Scientist: How does a minibinder cover an exposed hydrophobic patch while suiting the polar and charged groups around its rim? That is the problem at this site on a RelE/StbE family mRNA interferase toxin from Epsilonproteobacteria.

The target sequence is: MLDIAIHKTFTKDVKKAKLNPTNSAKLFMYISLLLNGEELPSQSKDHDLTGTYQDTREFHISGDLLVVYRIEENTLELLRLGTHSQLFK

The starting binder, of 82 residues, is: QRARARERLTRAERREAQRLFRELMRILFRGELASKERLRELFRRWADVVGKPAESRRELEGFAEKYEELIDAVARLQARLQ

Here is the predicted structure of the unmutated complex.
Amino acid sequence: MLDIAIHKTFTKDVKKAKLNPTNSAKLFMYISLLLNGEELPSQSKDHDLTGTYQDTREFHISGDLLVVYRIEENTLELLRLGTHSQLFK
Amino acid sequence: QRARARERLTRAERREAQRLFRELMRILFRGELASKERLRELFRRWADVVGKPAESRRELEGFAEKYEELIDAVARLQARLQ
Repeated sequence: MLDIAIHKTFTKDVKKAKLNPTNSAKLFMYISLLLNGEELPSQSKDHDLTGTYQDTREFHISGDLLVVYRIEENTLELLRLGTHSQLFK
Repeated sequence: QRARARERLTRAERREAQRLFRELMRILFRGELASKERLRELFRRWADVVGKPAESRRELEGFAEKYEELIDAVARLQARLQ
């Protein structure tokens, strides 16, 4: 089971996003699955990122809302949350 | 036909879910201290509200133990920061 680390950028992103209840449920559920070393559901489209976010992954909460994370040294790091355009301007 | 599945939260239920979510976010992400028992209560109450629609209830099925993993991970984080 992984430890968790939450970056200040992630906290700011979550506040700005004003998640609805469904997206909030998916956020907590997907984080819990990752902490337990389980695969995310296929609809999350969990995958490695390329470009400037090398060594990170993303999953989708909804079609346009995603989470950027990294797993390193037994720690799940939550980095960013937002739409693709918000995160990759 | 038969009784229909509940599709969405009422306005009051949405406000309650939002209040519970904000408290969870303060504890999880902004460093507000809370006991494991308080976190369990908040997650239980939040899950009860957001799971009222049938589709959400199915998605939440089997994840009760998974919230314990998140609770434990946050408790370990808080202990390290003290």

Colleague: All the structures and binding effects here are computed, not measured. Each mutant is compared with the best design so far, the reference, and substitutions are always in the binder.

Scientist: What does p.Glu69Ile do?

Colleague: Glu69, in binder helix 4, lies against target Met1 and Asn36. The mutant is a far better predicted binder and becomes the reference. Ile69 keeps those neighbours and adds target Ser32 and Leu35, so a branched hydrocarbon probably fits this partly nonpolar spot better than a carboxylate.

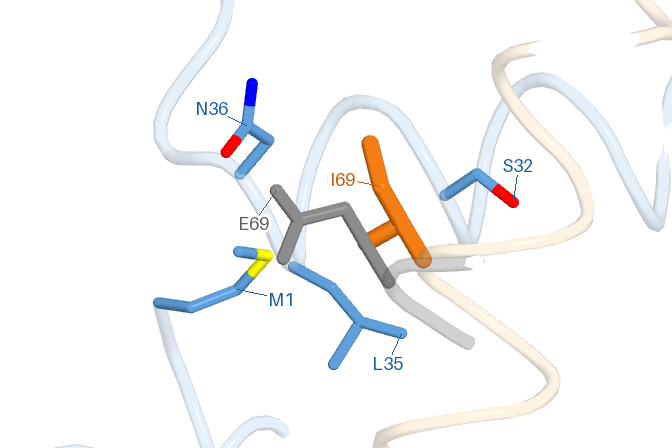
Here p.Glu69Ile appears beside target Met1, Ser32, Leu35 and Asn36, with the old side chain gray, the new one orange and target residues blue. Only one of the repeated predictions is pictured each time, with dashes for its possible hydrogen bonds; the description keeps to bonds found in a majority of the models.

Scientist: And p.Lys66Pro?

Colleague: Lys66 touches target Leu33, forms a salt bridge with Glu38 and makes a backbone hydrogen bond to Ser32. The substitution is predicted to weaken binding. Only the hydrogen bond survives, and proline may also strain the helix.

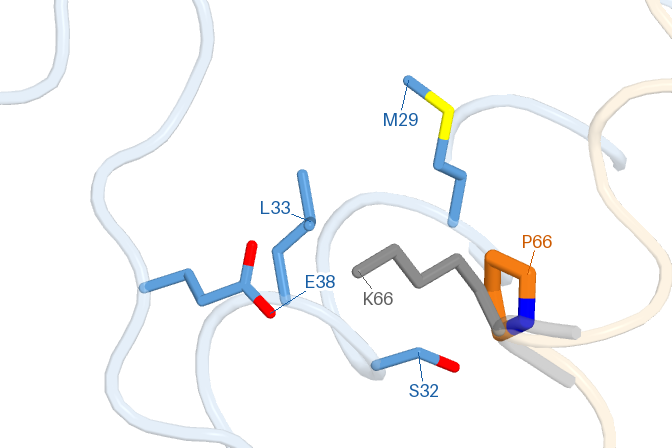
The substitution p.Lys66Pro is shown with target Met29, Ser32, Leu33 and Glu38.

Scientist: What about p.Ala73Leu?

Colleague: Ala73, also in helix 4, nestles against target Ile4 and Leu35. This mutant is predicted to bind far worse. It cannot be placed reliably on the target, perhaps because leucine needs more room than the spot offers.

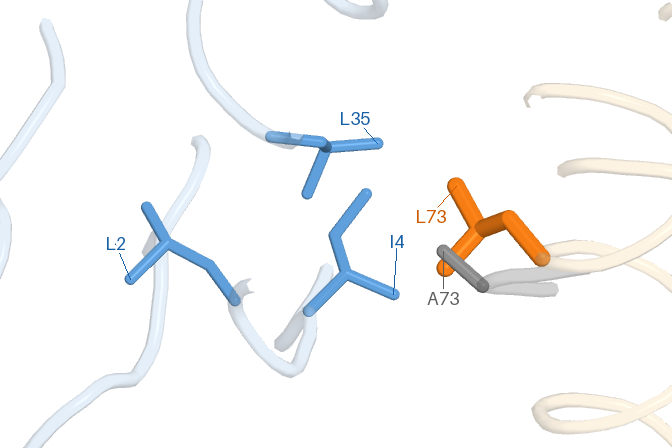
Target Leu2, Ile4 and Leu35 surround p.Ala73Leu.

Scientist: Suppose p.Phe21Asn comes with p.Leu70Ala?

Colleague: Phe21 in helix 1 meets target Leu19, Ser24 and Phe28, and binder Leu70 also meets Phe28. The predicted effect is strongly negative. Asn21 touches target Pro21 and hydrogen-bonds to Ser24 and the Leu19 backbone, while Ala70 only grazes target Ser32 and Leu35. Binder Arg80 loses its salt bridge to target Asp3. Uncovering Phe28 is a likely cost, but neither substitution can be blamed alone.

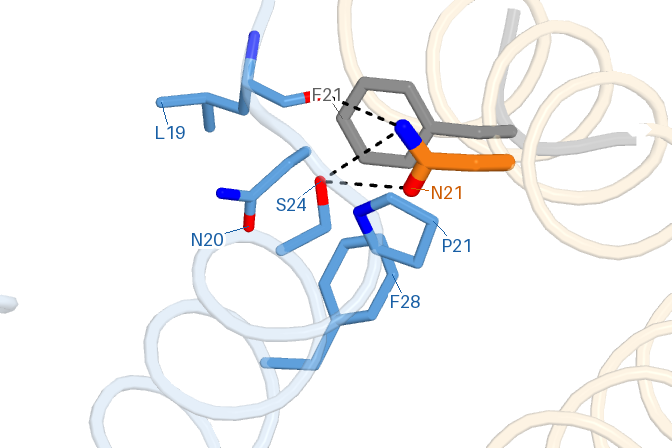
This view shows p.Phe21Asn near target Leu19, Pro21, Ser24 and Phe28.

Scientist: How does p.Glu59Val fare?

Colleague: Glu59, in helix 3, just brushes target Thr22 and Lys26. Predicted binding is essentially unchanged, so the reference stays. Valine rests on target Ala25 and Lys26, but this peripheral contact seems to add little.

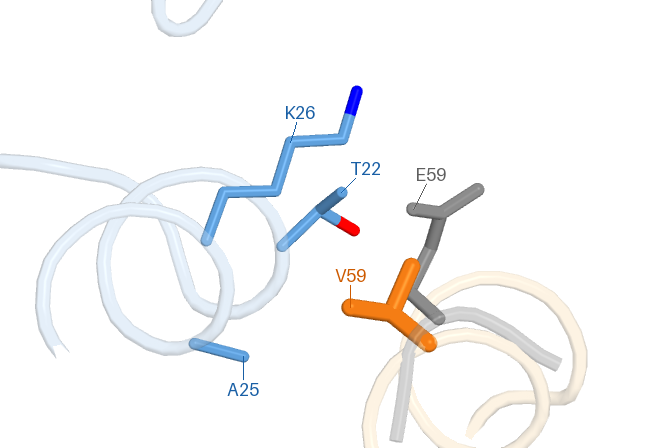
Target Thr22, Ala25 and Lys26 are drawn with p.Glu59Val.

Scientist: What happens with p.Ala73Met?

Colleague: This replaces the methyl group facing target Ile4 and Leu35. The mutant is a much poorer predicted binder, with no dependable bound arrangement. Flexible methionine fares like leucine, which suggests a limit on size.

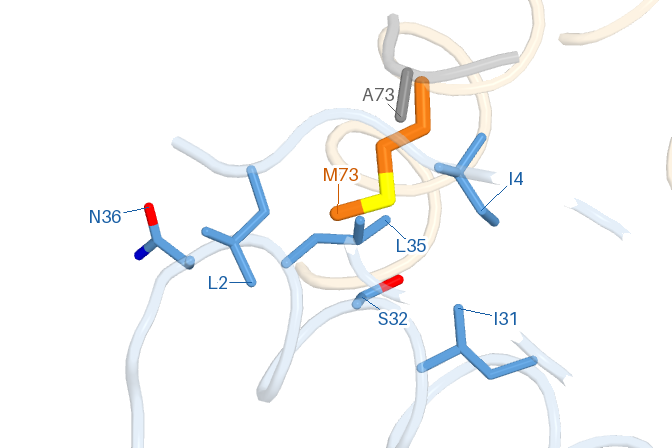
Overlaid on the reference pose, p.Ala73Met appears near target Ile4, Ile31 and Leu35.

Scientist: And p.Leu28Asp?

Colleague: Binder Leu28, in helix 1, leans on target Phe28. The substitution is predicted to weaken binding greatly, and the complex becomes uncertain. Burying a carboxylate against an aromatic ring probably strips its water without supplying a partner.

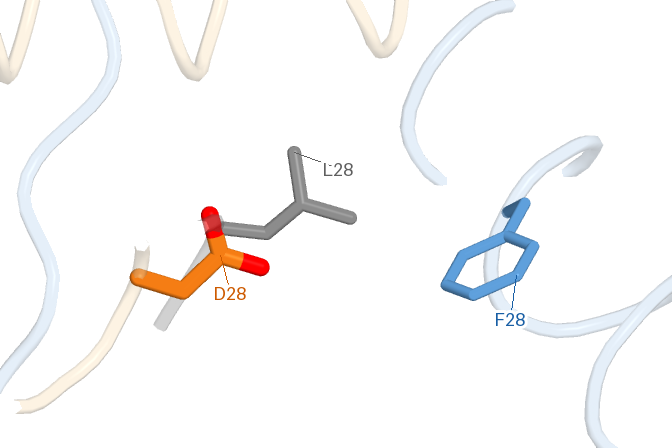
Target Phe28 is shown with p.Leu28Asp, overlaid on the reference pose.

Scientist: What of p.Phe43Val?

Colleague: Phe43 reaches target Phe28 from helix 2. The predicted effect is negative. Valine makes no lasting contact with the target, presumably because it is too short.

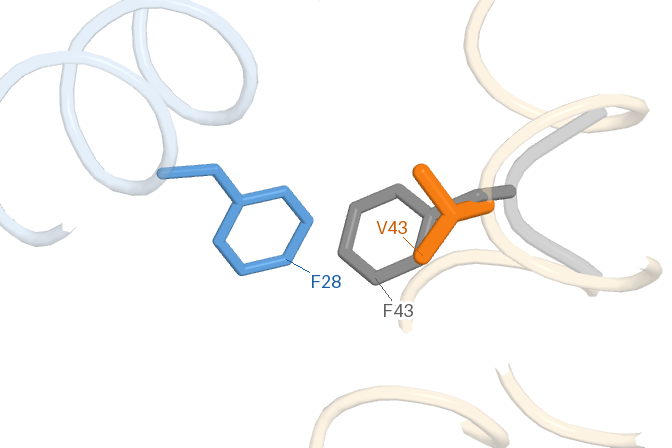
This close-up shows p.Phe43Val and target Phe28.

Scientist: How about p.Leu28Ile together with p.Lys66Arg?

Colleague: Leu28 contacts target Phe28, while Lys66 engages target Ser32, Leu33 and Glu38. The mutant is predicted to bind about as well as the reference, and neither substitution is kept. The new residues preserve those contacts, as might be expected when hydrophobicity and charge are conserved.

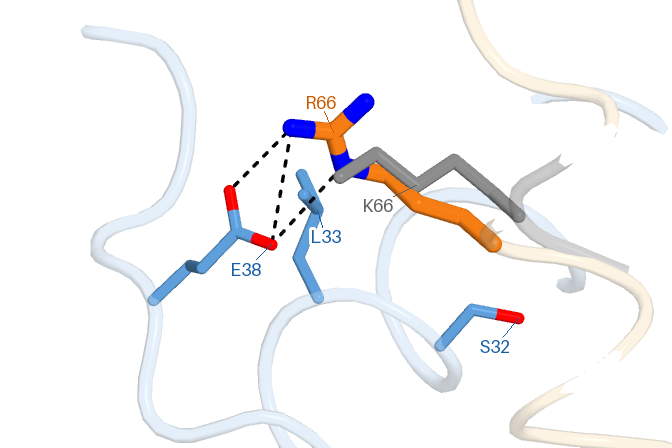
Target Ser32, Leu33 and Glu38 accompany p.Lys66Arg.

Scientist: What does p.Ile69Ala do?

Colleague: Ile69 covers target Met1, Ser32, Leu35 and Asn36. The mutant is a poorer predicted binder. Alanine hardly reaches those residues, so lost packing is the likely reason.

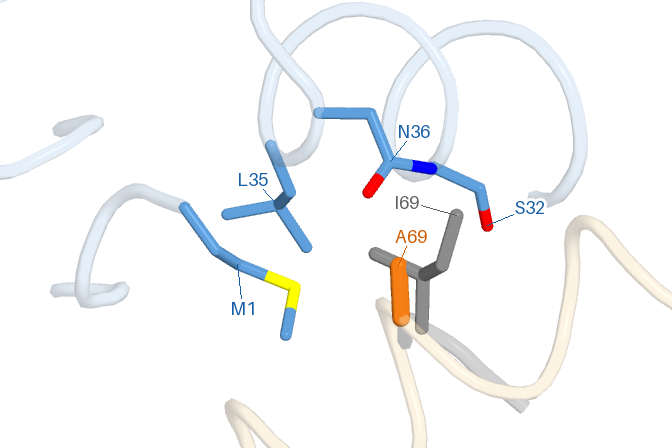
Here p.Ile69Ala is drawn with target Met1, Ser32, Leu35 and Asn36.

Scientist: And p.Phe63Leu?

Colleague: Phe63, in helix 4, rests against target Met29. This mutant is predicted to bind worse. Leucine still touches Met29, so the contacts do not explain the difference.

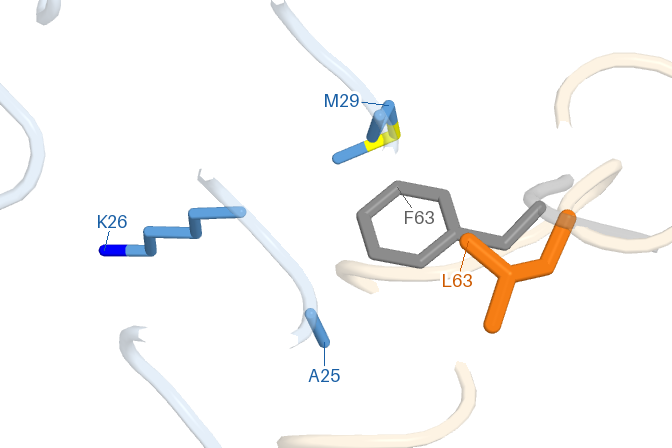
Target Ala25, Lys26 and Met29 are shown around p.Phe63Leu.

Scientist: What about p.Ile69His?

Colleague: Again the isoleucine over target Met1, Ser32, Leu35 and Asn36 is replaced. The predicted effect is negative. Histidine touches Met1 and hydrogen-bonds to Asn36 but leaves Ser32 and Leu35, and binder Arg80 loses its salt bridge. The new hydrogen bond apparently cannot repay those losses.

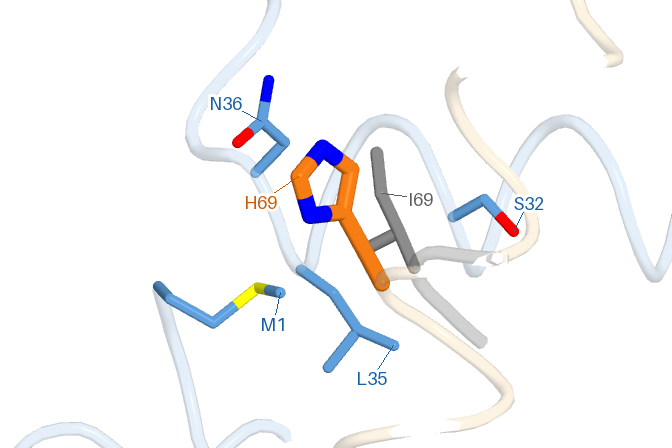
This view places p.Ile69His among target Met1, Ser32, Leu35 and Asn36.

Scientist: Suppose p.Phe29Ile is paired with p.Ala73Gly?

Colleague: Phe29, in helix 1, sits among target Ile6, Phe10, Ile31 and Leu78, with a backbone hydrogen bond to Thr11. Ala73 faces target Ile4 and Leu35. The pair is predicted to weaken binding sharply, leaving no trustworthy pose. Isoleucine may fill the ring's pocket poorly, and glycine may loosen the helix, but their effects cannot be separated.

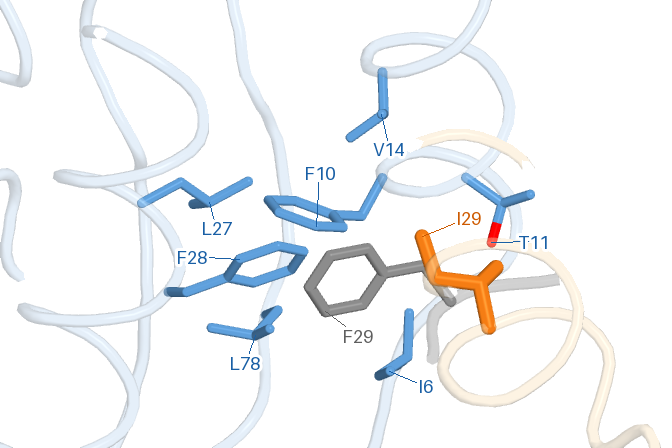
The substitution p.Phe29Ile appears with target Ile6, Phe10, Thr11 and Leu78.

Scientist: How does p.Arg80Trp fare?

Colleague: Arg80, in helix 4, lies against target Asp3, forms a salt bridge with it and hydrogen-bonds to the Ile4 backbone. The mutant is predicted to bind much worse. Tryptophan finds no stable contact, probably because it cannot reproduce arginine's charge and hydrogen bonding at this strand.

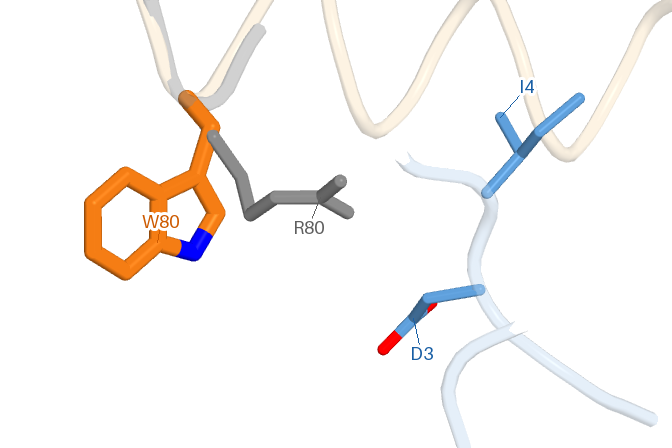
Target Asp3 and Ile4 are drawn beside p.Arg80Trp.

Scientist: And p.Tyr67Met?

Colleague: In the reference, Tyr67 of helix 4 only skims target Ser32. The substitution is predicted to strengthen binding, and Met67 joins Ile69 in the new reference. Methionine settles against target Phe28 and Met29. Binder Phe63 also gains contact with Phe28, though binder Leu24 loses it. A flexible nonpolar chain may follow this surface better than a rigid phenol.

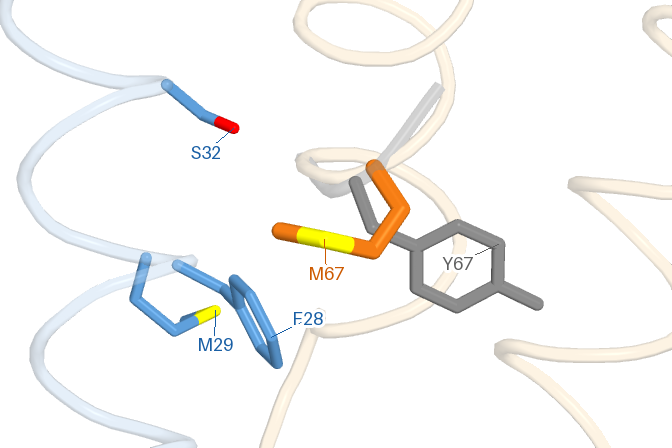
Here p.Tyr67Met is shown with target Phe28, Met29 and Ser32.

Scientist: What about p.Met25Ala with p.Ile69Ala?

Colleague: Met25, in helix 1, touches target Phe28, and Ile69 now touches target Ser32, Leu35 and Asn36. The mutant is a better predicted binder and becomes the reference. Ala25 has no persistent target contact, and Ala69 only glancing ones. However, binder Phe21 and Phe29 gain target Val14, and binder Leu24 regains Phe28. Since p.Ile69Ala alone is unfavorable in the Tyr67 background, trimming Met25 may let helix 1 seat better, but no mutant isolates that change.

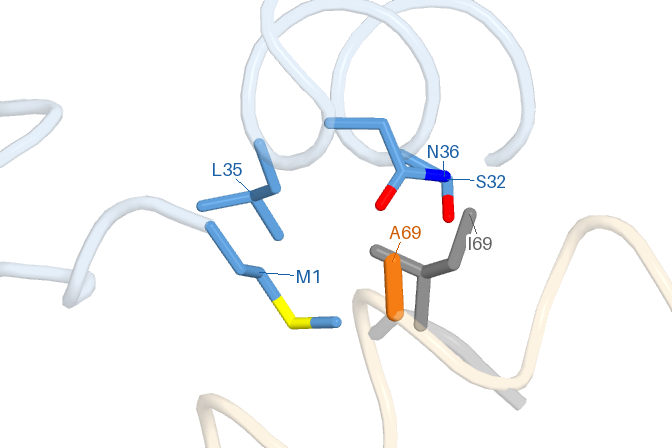
Target Met1, Ser32, Leu35 and Asn36 surround p.Ile69Ala in this double mutant.

Scientist: Which design is best overall?

Colleague: That one, which differs from the start by p.Met25Ala, p.Tyr67Met and p.Glu69Ala and is predicted to bind far better.

Its sequence is: QRARARERLTRAERREAQRLFRELARILFRGELASKERLRELFRRWADVVGKPAESRRELEGFAEKMEALIDAVARLQARLQ

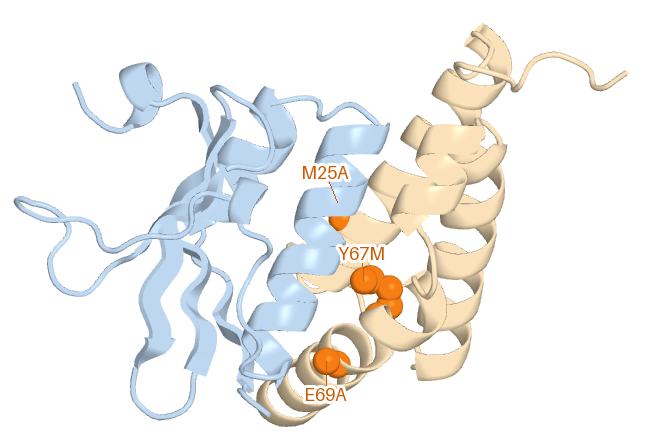
The whole final complex shows the target in pale blue and the binder in pale orange, with side chains that differ from the start as orange spheres.

Scientist: So what does this target want from a binder?

Colleague: The predictions favor a nonpolar enclosure for target Phe28, built from binder Phe21, Leu24, Leu28, Phe43, Trp46, Phe63, Met67 and Leu70, with Phe29 in the neighbouring pocket. They favor small Ala73 against target Ile4 and Leu35, and positively charged Arg80 beside target Asp3. At binder position 69, isoleucine leads among single substitutions, yet alanine serves in the best design alongside Ala25 and Met67. They disfavor bulk at binder position 73, a negative charge at 28, smaller aliphatic replacements for the rings at 43 and 63, proline at 66 and tryptophan at 80.